The target is a single-stranded DNA endonuclease from Sphingomonadales, with the sequence: MILLEPQHKEALRANSLARRSAQEEGRREPDCVPVVKFFNPVGAATWLATELDDDGDTLFGLADLGFGCPELGSFSLMEIESVRLPYGLRIERDIGFEGLFPLSAWANAARIAGSIIDAQFVIADIVRSTSPTPSEAPASDENPPETNDNSDG

The starting design is a 70-residue minibinder: NELLRRLLRELEESDDDSAEAVFAILSRFAEEAEGDDDEAVAFFVKIYRGGHGLHNKPSVIRIIREILAN

Folding the sequences together gives this model.
């Protein structure tokens, strides 16, 4: 399969440019939502990507090679495309993937869960339990608001 | 291989593309495949039990077709 379609490249490039713009202007760098997920269909290796460099090859995101050590960093699209697996299988893009949360939330959930695979099942709970509340006392309702206004946390 | 071709047909014939529906079909297949000596069947069961994103029906169908083609 094609790992990056034009719309993925556009989104990844836009995130890279937004981060560069923020750095140049001294603004806070964005905490982008992952655009794509790649996975090894015959192993536990998983990649979440948020950015693509000007070279069209260097991706940035969260990589988990399946050994309990998910790490933020750069990885090569060509290297991922070059992987050959039994029965002619290749590294796949997860077509149904929805990023939903910032990359930092994924990194934290993966560190806690021990893998990106397991993070996907618990990330919403982790984010909800660690989200800043709109007040000093949480609402204590079943669904605390995601706040854009209270500073904090 | 008959078991894997039957799985492919079932996924293609289902009109429910939800992750829950896909996992239900795959879970039943994994139980039926227990003890099957076919290398392709065993290989697919290993993929399924690895906890990967085998929740996207088009991707699962493509993976099965690649296995069956080789």
């Amino acid at each position: 399969m094609i790992l990056l379609e034009p719309q993925h490249k556009e989104a990844l490039r836009a995130n890279s440019l937004a981060r560069r713009s923020a750095q140049e202007e001294g603004r806070r760098e964005p905490d982008c939502v992952p655009v794509v997920k790649f996975f090894n269909p015959v192993g536990a290796a998983t990649w979440l990507a948020t950015e693509l460099d000007d070279d069209g090859d260097t991706l940035f995101g969260l990589a988990d090679l399946g050994f309990g050590c998910p790490e933020l960093g750069s990885f090569s699209l060509m290297e991922i495309e070059s992987v050959r697996l039994p029965y002619g299988l290749r590294i796949e893009r997860d077509i149904g993937f929805e990023g939903l949360f910032p990359l930092s939330a994924w990194a934290n959930a993966a560190r806690i869960a021990g893998s990106i695979i397991d993070a996907q099942f618990v990330i919403a709970d982790i984010v909800r339990s660690t989200s800043p509340t709109p007040s000093e006392a949480p609402a204590s309702d079943e669904n605390p608001p995601e706040t854009n206004d209270n500073s904090d946390g | 291989n008959e078991l894997l071709r039957r799985l492919l047909r079932e996924l293609e014939e289902s009109d429910d593309d939800s992750a829950e529906a896909v996992f239900a079909i795959l879970s039943r297949f994994a139980e039926e495949a227990e003890g099957d000596d076919d290398e392709a069947v065993a290989f697919f069961v290993k993929i399924y039990r690895g906890g990967h994103g085998l929740h996207n029906k088009p991707s699962v169908i493509r993976i099965i077709r690649e296995i069956l083609a080789n």

The site consists mostly of target loops. Phe43, in the binder's third helix, lies against target Val42, Pro86, Tyr87 and Leu89, while binder Ile47, Ile63 and Glu66 meet target Val42, Pro41 and Leu89, respectively. Binder Ala40, Ile67 and Asn70 gather around target Tyr87. Among the polar contacts, binder His52 hydrogen-bonds to the backbone of target Gly43 and Ala44, and binder Arg62 forms a salt bridge with target Glu92.

All structures and outcomes here come from computation, not from an assay. Each variant carries mutations in the binder and is both built from and compared with the best design so far.

Mutating alanine 40 to methionine is predicted to be harmful. The alanine rests against target Tyr87 and hydrogen-bonds to it through its own backbone, whereas the variant has no reliably modelled pose. There may be too little room beside the ring for a long side chain.

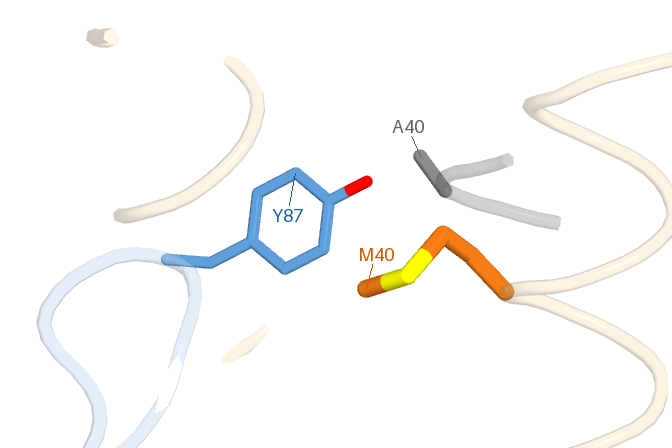
Alanine 40 to methionine, laid onto the earlier pose beside target Tyr87, with the old side chain gray, the new one orange and the target residue blue. Here and below, any dashes link polar atoms that lie close in one sampled model; the discussion ignores those that don't recur across predictions.

Changing arginine 62 to tyrosine together with asparagine 70 to threonine is disfavored by the calculation. Binder Arg62 touches target Met1 and pairs with Glu92, while binder Asn70 contacts target Tyr87 and hydrogen-bonds to its backbone. The variant cannot be placed with confidence. Either the lost charge or threonine's shorter reach could be responsible.

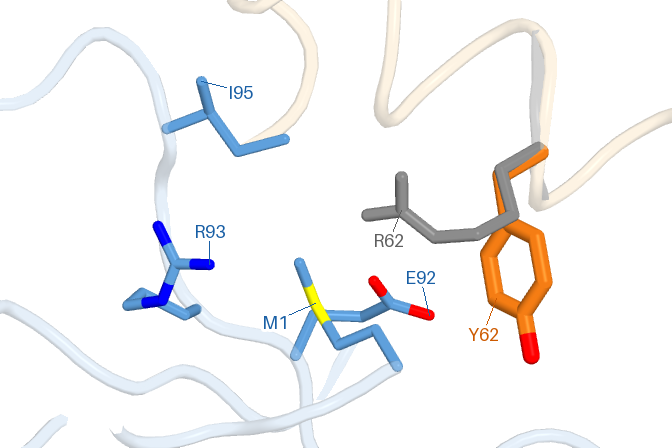
Arginine 62 to tyrosine, overlaid on the earlier pose, with target Met1, Glu92, Arg93 and Ile95.

Serine 59 to valine leaves computed binding about the same. In the fourth helix, the serine only grazes target Ile95, while valine packs against target Phe39. This nonpolar contact brings no clear gain, and serine stays.

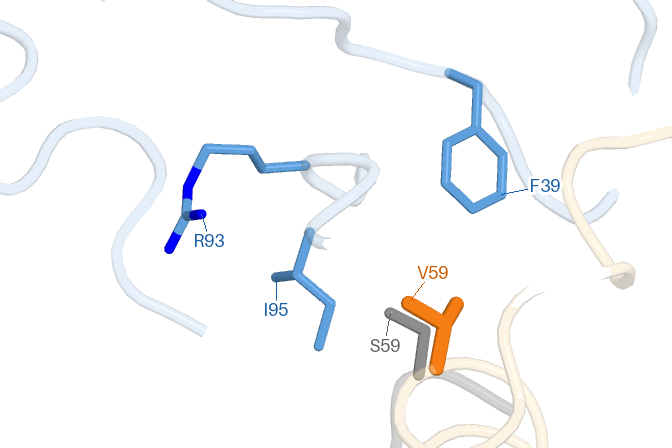
Serine 59 to valine, with target Phe39, Arg93 and Ile95.

Asparagine 1 to glutamine is predicted to be harmless but offers no advantage. Neither amide makes a lasting target contact from the binder's N terminus. The backbone hydrogen bond from binder Ala40 to target Tyr87 disappears without evident cost, and the mutation is not kept.

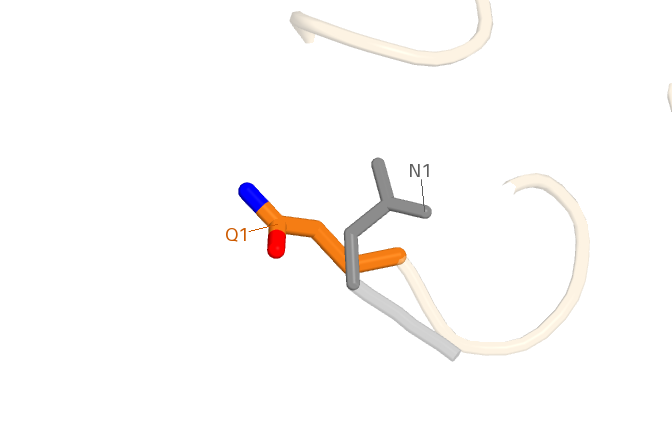
Asparagine 1 to glutamine, with no target residue close enough to draw.

A variant combining phenylalanine 43 to methionine with arginine 62 to glutamate underperforms in silico. Its pose is uncertain. A flexible chain replaces the ring lying among target Val42, Pro86, Tyr87 and Leu89, and an acid replaces the positive partner of target Glu92. Both could hurt, but this variant does not separate them.

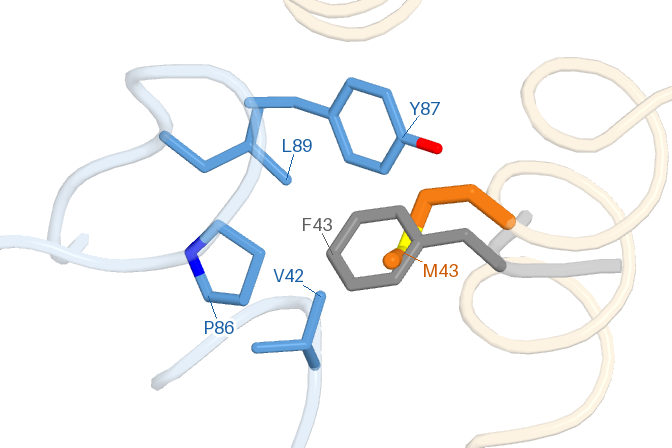
Phenylalanine 43 to methionine, with target Val42, Pro86, Tyr87 and Leu89.

With phenylalanine 43 to tyrosine alone, computed binding goes down and no dependable pose emerges. The only addition is a hydroxyl on the ring. The largely nonpolar patch around target Val42 and Leu89 may lack either the space or a hydrogen-bonding partner for it.

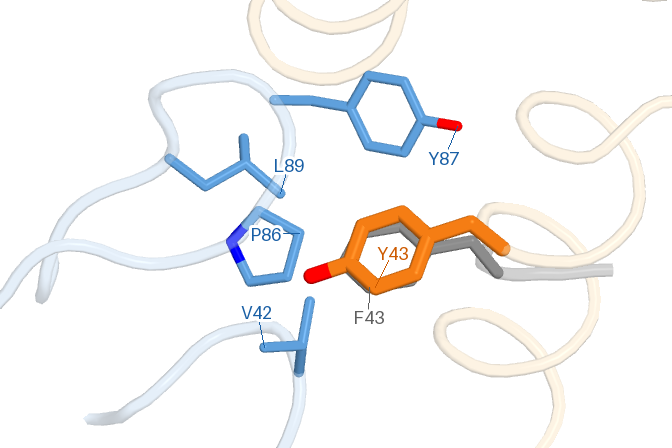
Phenylalanine 43 to tyrosine, with target Val42, Pro86, Tyr87 and Leu89.

Isoleucine 63 to leucine is inferior by the score. The isoleucine sits against target Pro41, and the variant's contacts cannot be assigned reliably. The two side chains share size and hydrophobicity but branch differently, which suggests that shape matters at this point on the fourth helix.

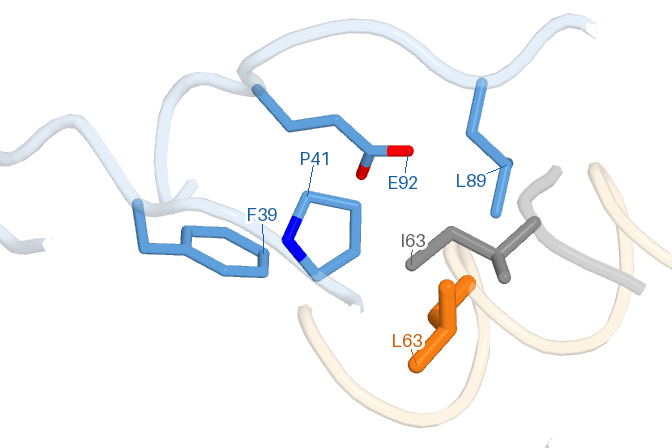
Isoleucine 63 to leucine, with target Phe39, Pro41, Leu89 and Glu92.

Glycine 51 to proline is predicted to be helpful. The glycine, in a binder loop, only brushes target Ile117, whereas proline packs against both Ala44 and Ile117 of the target. Neighbouring binder His52 gives up its packing against target Gly43. The proline ring adds nonpolar surface and may also steady the loop by restricting its backbone. This variant becomes the best design so far.

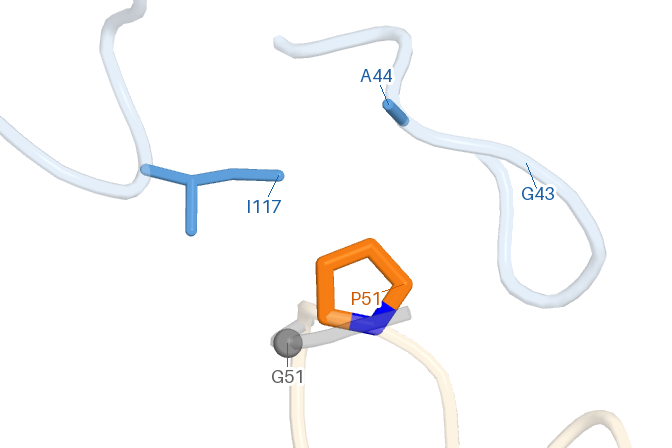
Glycine 51 to proline, with target Gly43, Ala44 and Ile117.

Proline 51 to glutamine, paired with arginine 62 to glycine, is strongly disfavored by the calculation. The pair removes the ring that meets target Ala44 and Ile117 along with the salt bridge to target Glu92, and leaves the pose unresolved. Glycine may also loosen the fourth helix, although the loss cannot be assigned to one mutation.

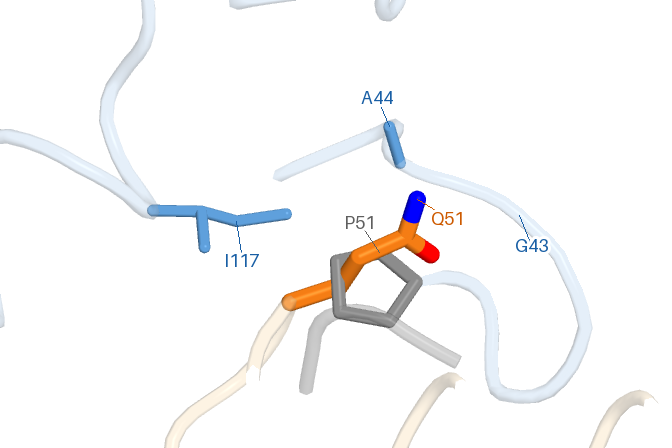
Proline 51 to glutamine, with target Gly43, Ala44 and Ile117.

When the sole mutation is arginine 62 to glutamate, computed binding goes down sharply. The arginine touches target Met1 and pairs with Glu92, while the glutamate variant finds no convincing placement. Turning an attraction into a repulsion between two acids is the likely cause.

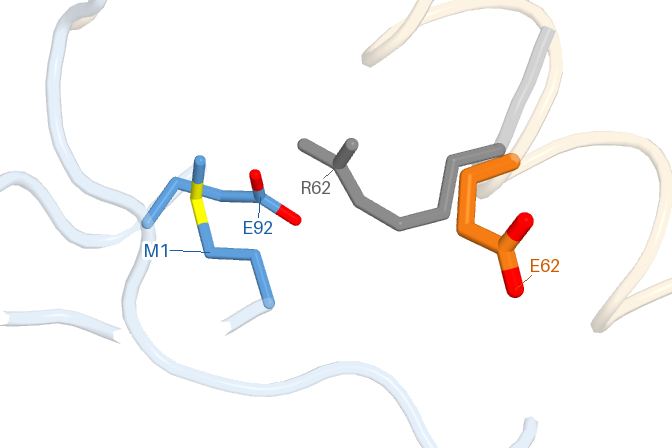
Arginine 62 to glutamate, laid onto the earlier pose, with target Met1 and Glu92.

Proline 51 to glutamate is far inferior by the score. Proline's packing against target Ala44 and Ile117 gives way to an uncertain pose. A flexible, charged side chain probably suits these nonpolar neighbours poorly, and the loop also loses proline's restraint.

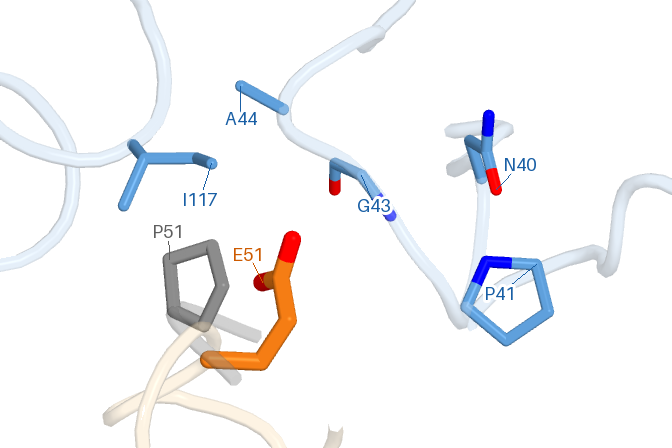
Proline 51 to glutamate, with target Asn40, Pro41, Gly43, Ala44 and Ile117.

Isoleucine 67 to valine underperforms by a wide margin in silico. The isoleucine reaches from the fourth helix to target Tyr87, and the variant cannot be positioned reliably. Valine is just one carbon smaller, so close packing against that ring may be important, though the contacts alone do not explain so large a loss.

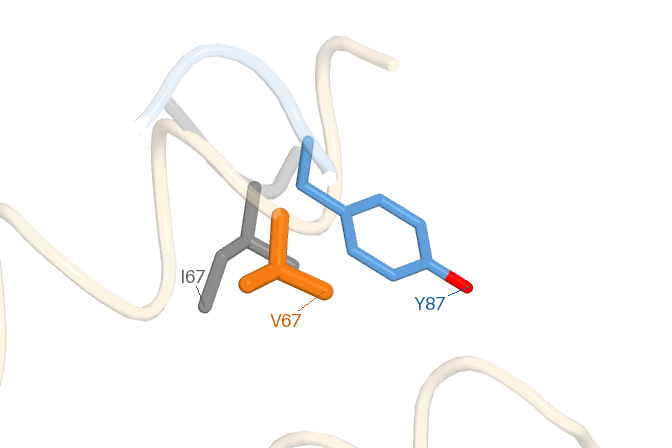
Isoleucine 67 to valine, with target Tyr87.

The calculation disfavors asparagine 56 to threonine. In the best design so far, this loop asparagine lies against target Ile95, but threonine holds no steady contact. Binder His55 gains packing against target Phe39, while binder Arg62 and Ile63 lose theirs against target Met1 and Leu89, respectively. The interface appears to shift, giving up more than it gains.

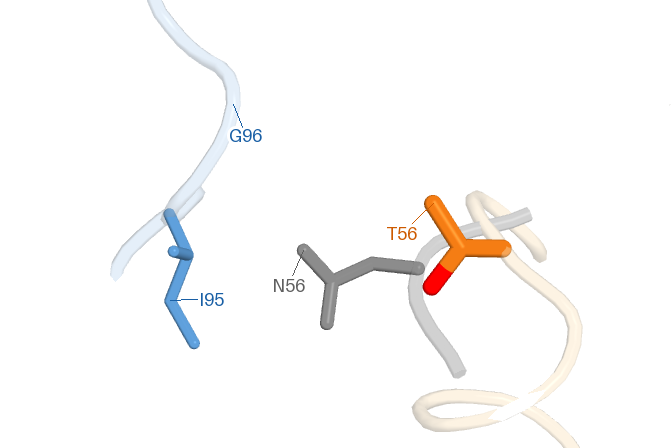
Asparagine 56 to threonine, with target Ile95 and Gly96.

With histidine 52 to glutamine and glutamate 66 to glutamine together, computed binding goes up greatly. Just before this change, binder His52 packs against target Phe39 and Ile117 and hydrogen-bonds to the backbone of target Asn40 and Gly43. Glutamine keeps these contacts and adds hydrogen bonds to target Thr46 and the backbone of target Ala45. At binder position 66, glutamine retains the packing against target Leu89, adds contact with Gly88 and hydrogen-bonds to the backbone of Tyr87.

An amide can both donate and accept hydrogen bonds, which plausibly suits these stretches of target backbone, whereas a charged glutamate can only accept. Neither mutation is tested alone, so their shares of the gain are unknown. Both are carried forward.

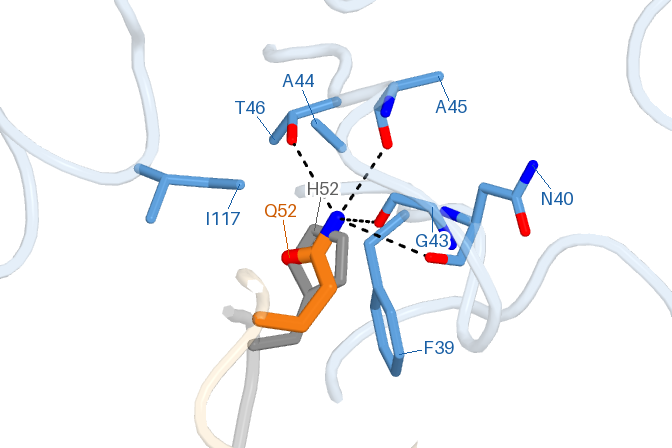
Histidine 52 to glutamine, with target Phe39, Asn40, Gly43, Ala44, Ala45, Thr46 and Ile117.

Proline 51 to phenylalanine is predicted to be very harmful. Proline now fits against target Gly43, Ala44 and Ile117, while the variant has no trustworthy pose. Since both glutamate and phenylalanine do poorly here, proline's compact shape and constrained backbone probably matter more than hydrophobicity alone.

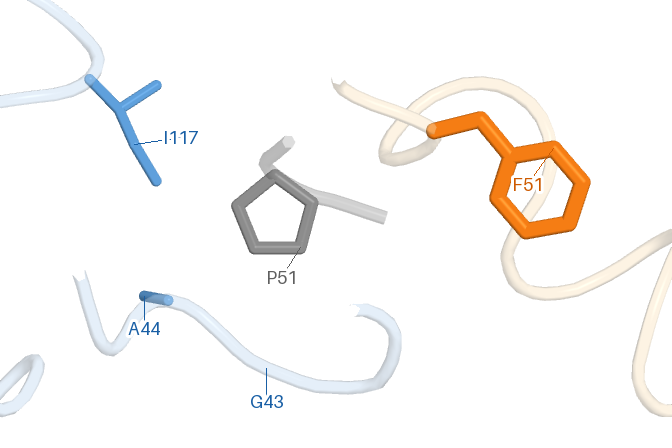
Proline 51 to phenylalanine, overlaid on the earlier pose, with target Gly43, Ala44 and Ile117.

Phenylalanine 43 to arginine sends computed binding far down. Arginine keeps contact with target Tyr87 but loses Val42, Pro86 and Leu89. Binder Ala40 also parts from target Tyr87, and binder Gln66 loses its hydrogen bond to that residue and its packing against target Gly88. As with tyrosine, the patch seems to tolerate added polarity or length poorly.

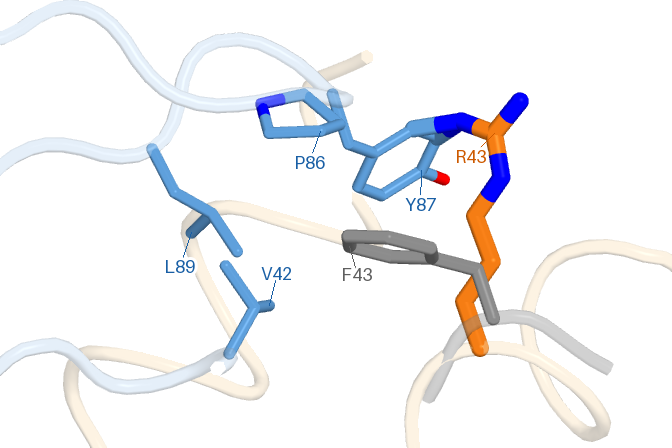
Phenylalanine 43 to arginine, with target Val42, Pro86, Tyr87 and Leu89.

Glutamate 39 to arginine is roughly neutral by the score. Either side chain only skims target Tyr87 from the third helix, which may explain why reversing the charge matters so little. The glutamate is retained.

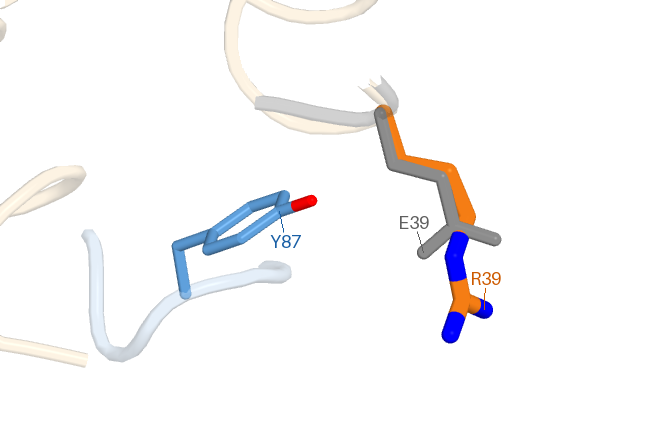
Glutamate 39 to arginine, with target Tyr87.

Serine 59 to threonine is favored by the calculation and is kept. Serine lightly touches target Glu92 and Ile95, and threonine adds only a glancing contact with target Phe39, so the contacts do not clearly explain the gain. Adding a methyl while keeping the hydroxyl may help, but the neutral valine variant was made in an earlier design and is not a direct comparison.

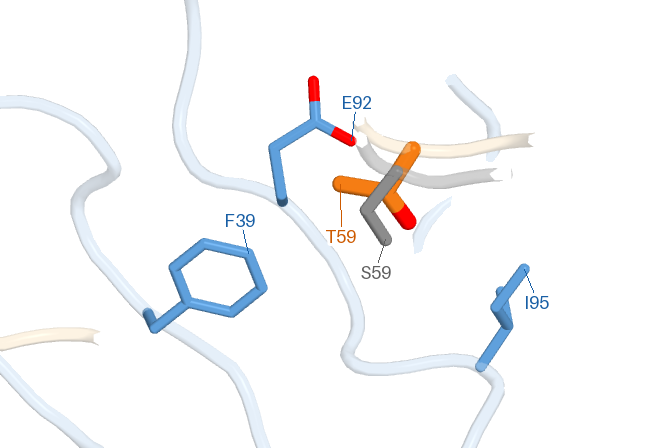
Serine 59 to threonine, with target Phe39, Glu92 and Ile95.

The best design overall combines glycine 51 to proline, histidine 52 to glutamine, serine 59 to threonine and glutamate 66 to glutamine. It far outperforms the starting design in silico, and its interface is predicted with confidence. Its sequence is: NELLRRLLRELEESDDDSAEAVFAILSRFAEEAEGDDDEAVAFFVKIYRGPQGLHNKPTVIRIIRQILAN

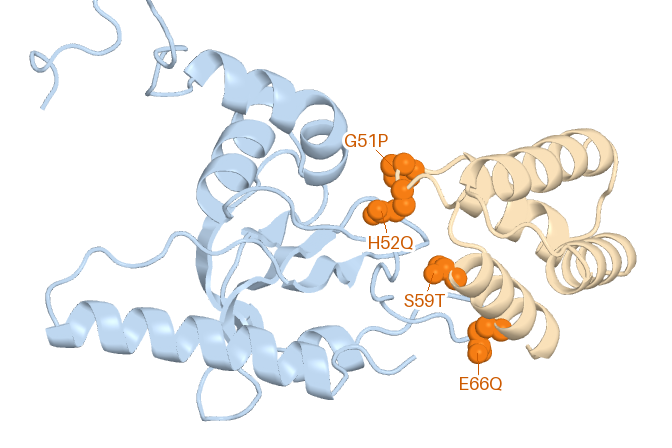
The final complex, with the target pale blue, the binder pale orange and the side chains that differ from the start as orange spheres.

The predictions favor a binder that covers target Val42, Pro86, Tyr87 and Leu89 with closely fitted nonpolar side chains: phenylalanine at 43, a small alanine at 40, and isoleucines at 63 and 67. Binder Ile47 and Pro58 add packing, though neither is varied. In the binder loop, the calculation prefers a compact proline at 51 against target Ala44 and Ile117, and asparagine over threonine at 56 beside target Ile95.

For polar contacts, the predictions favor arginine at binder position 62 opposite target Glu92, and glutamines at 52 and 66, tested only as a pair, that hydrogen-bond to the target's loop backbone. Threonine is preferred at 59, while the mutations at 1 and 39 make little difference. The changes to avoid, as modelled, are a hydroxyl or positive charge at 43, an acid at 62, an acidic or bulky residue at 51, a long side chain at 40, and even the conservative swaps to leucine at 63 or valine at 67.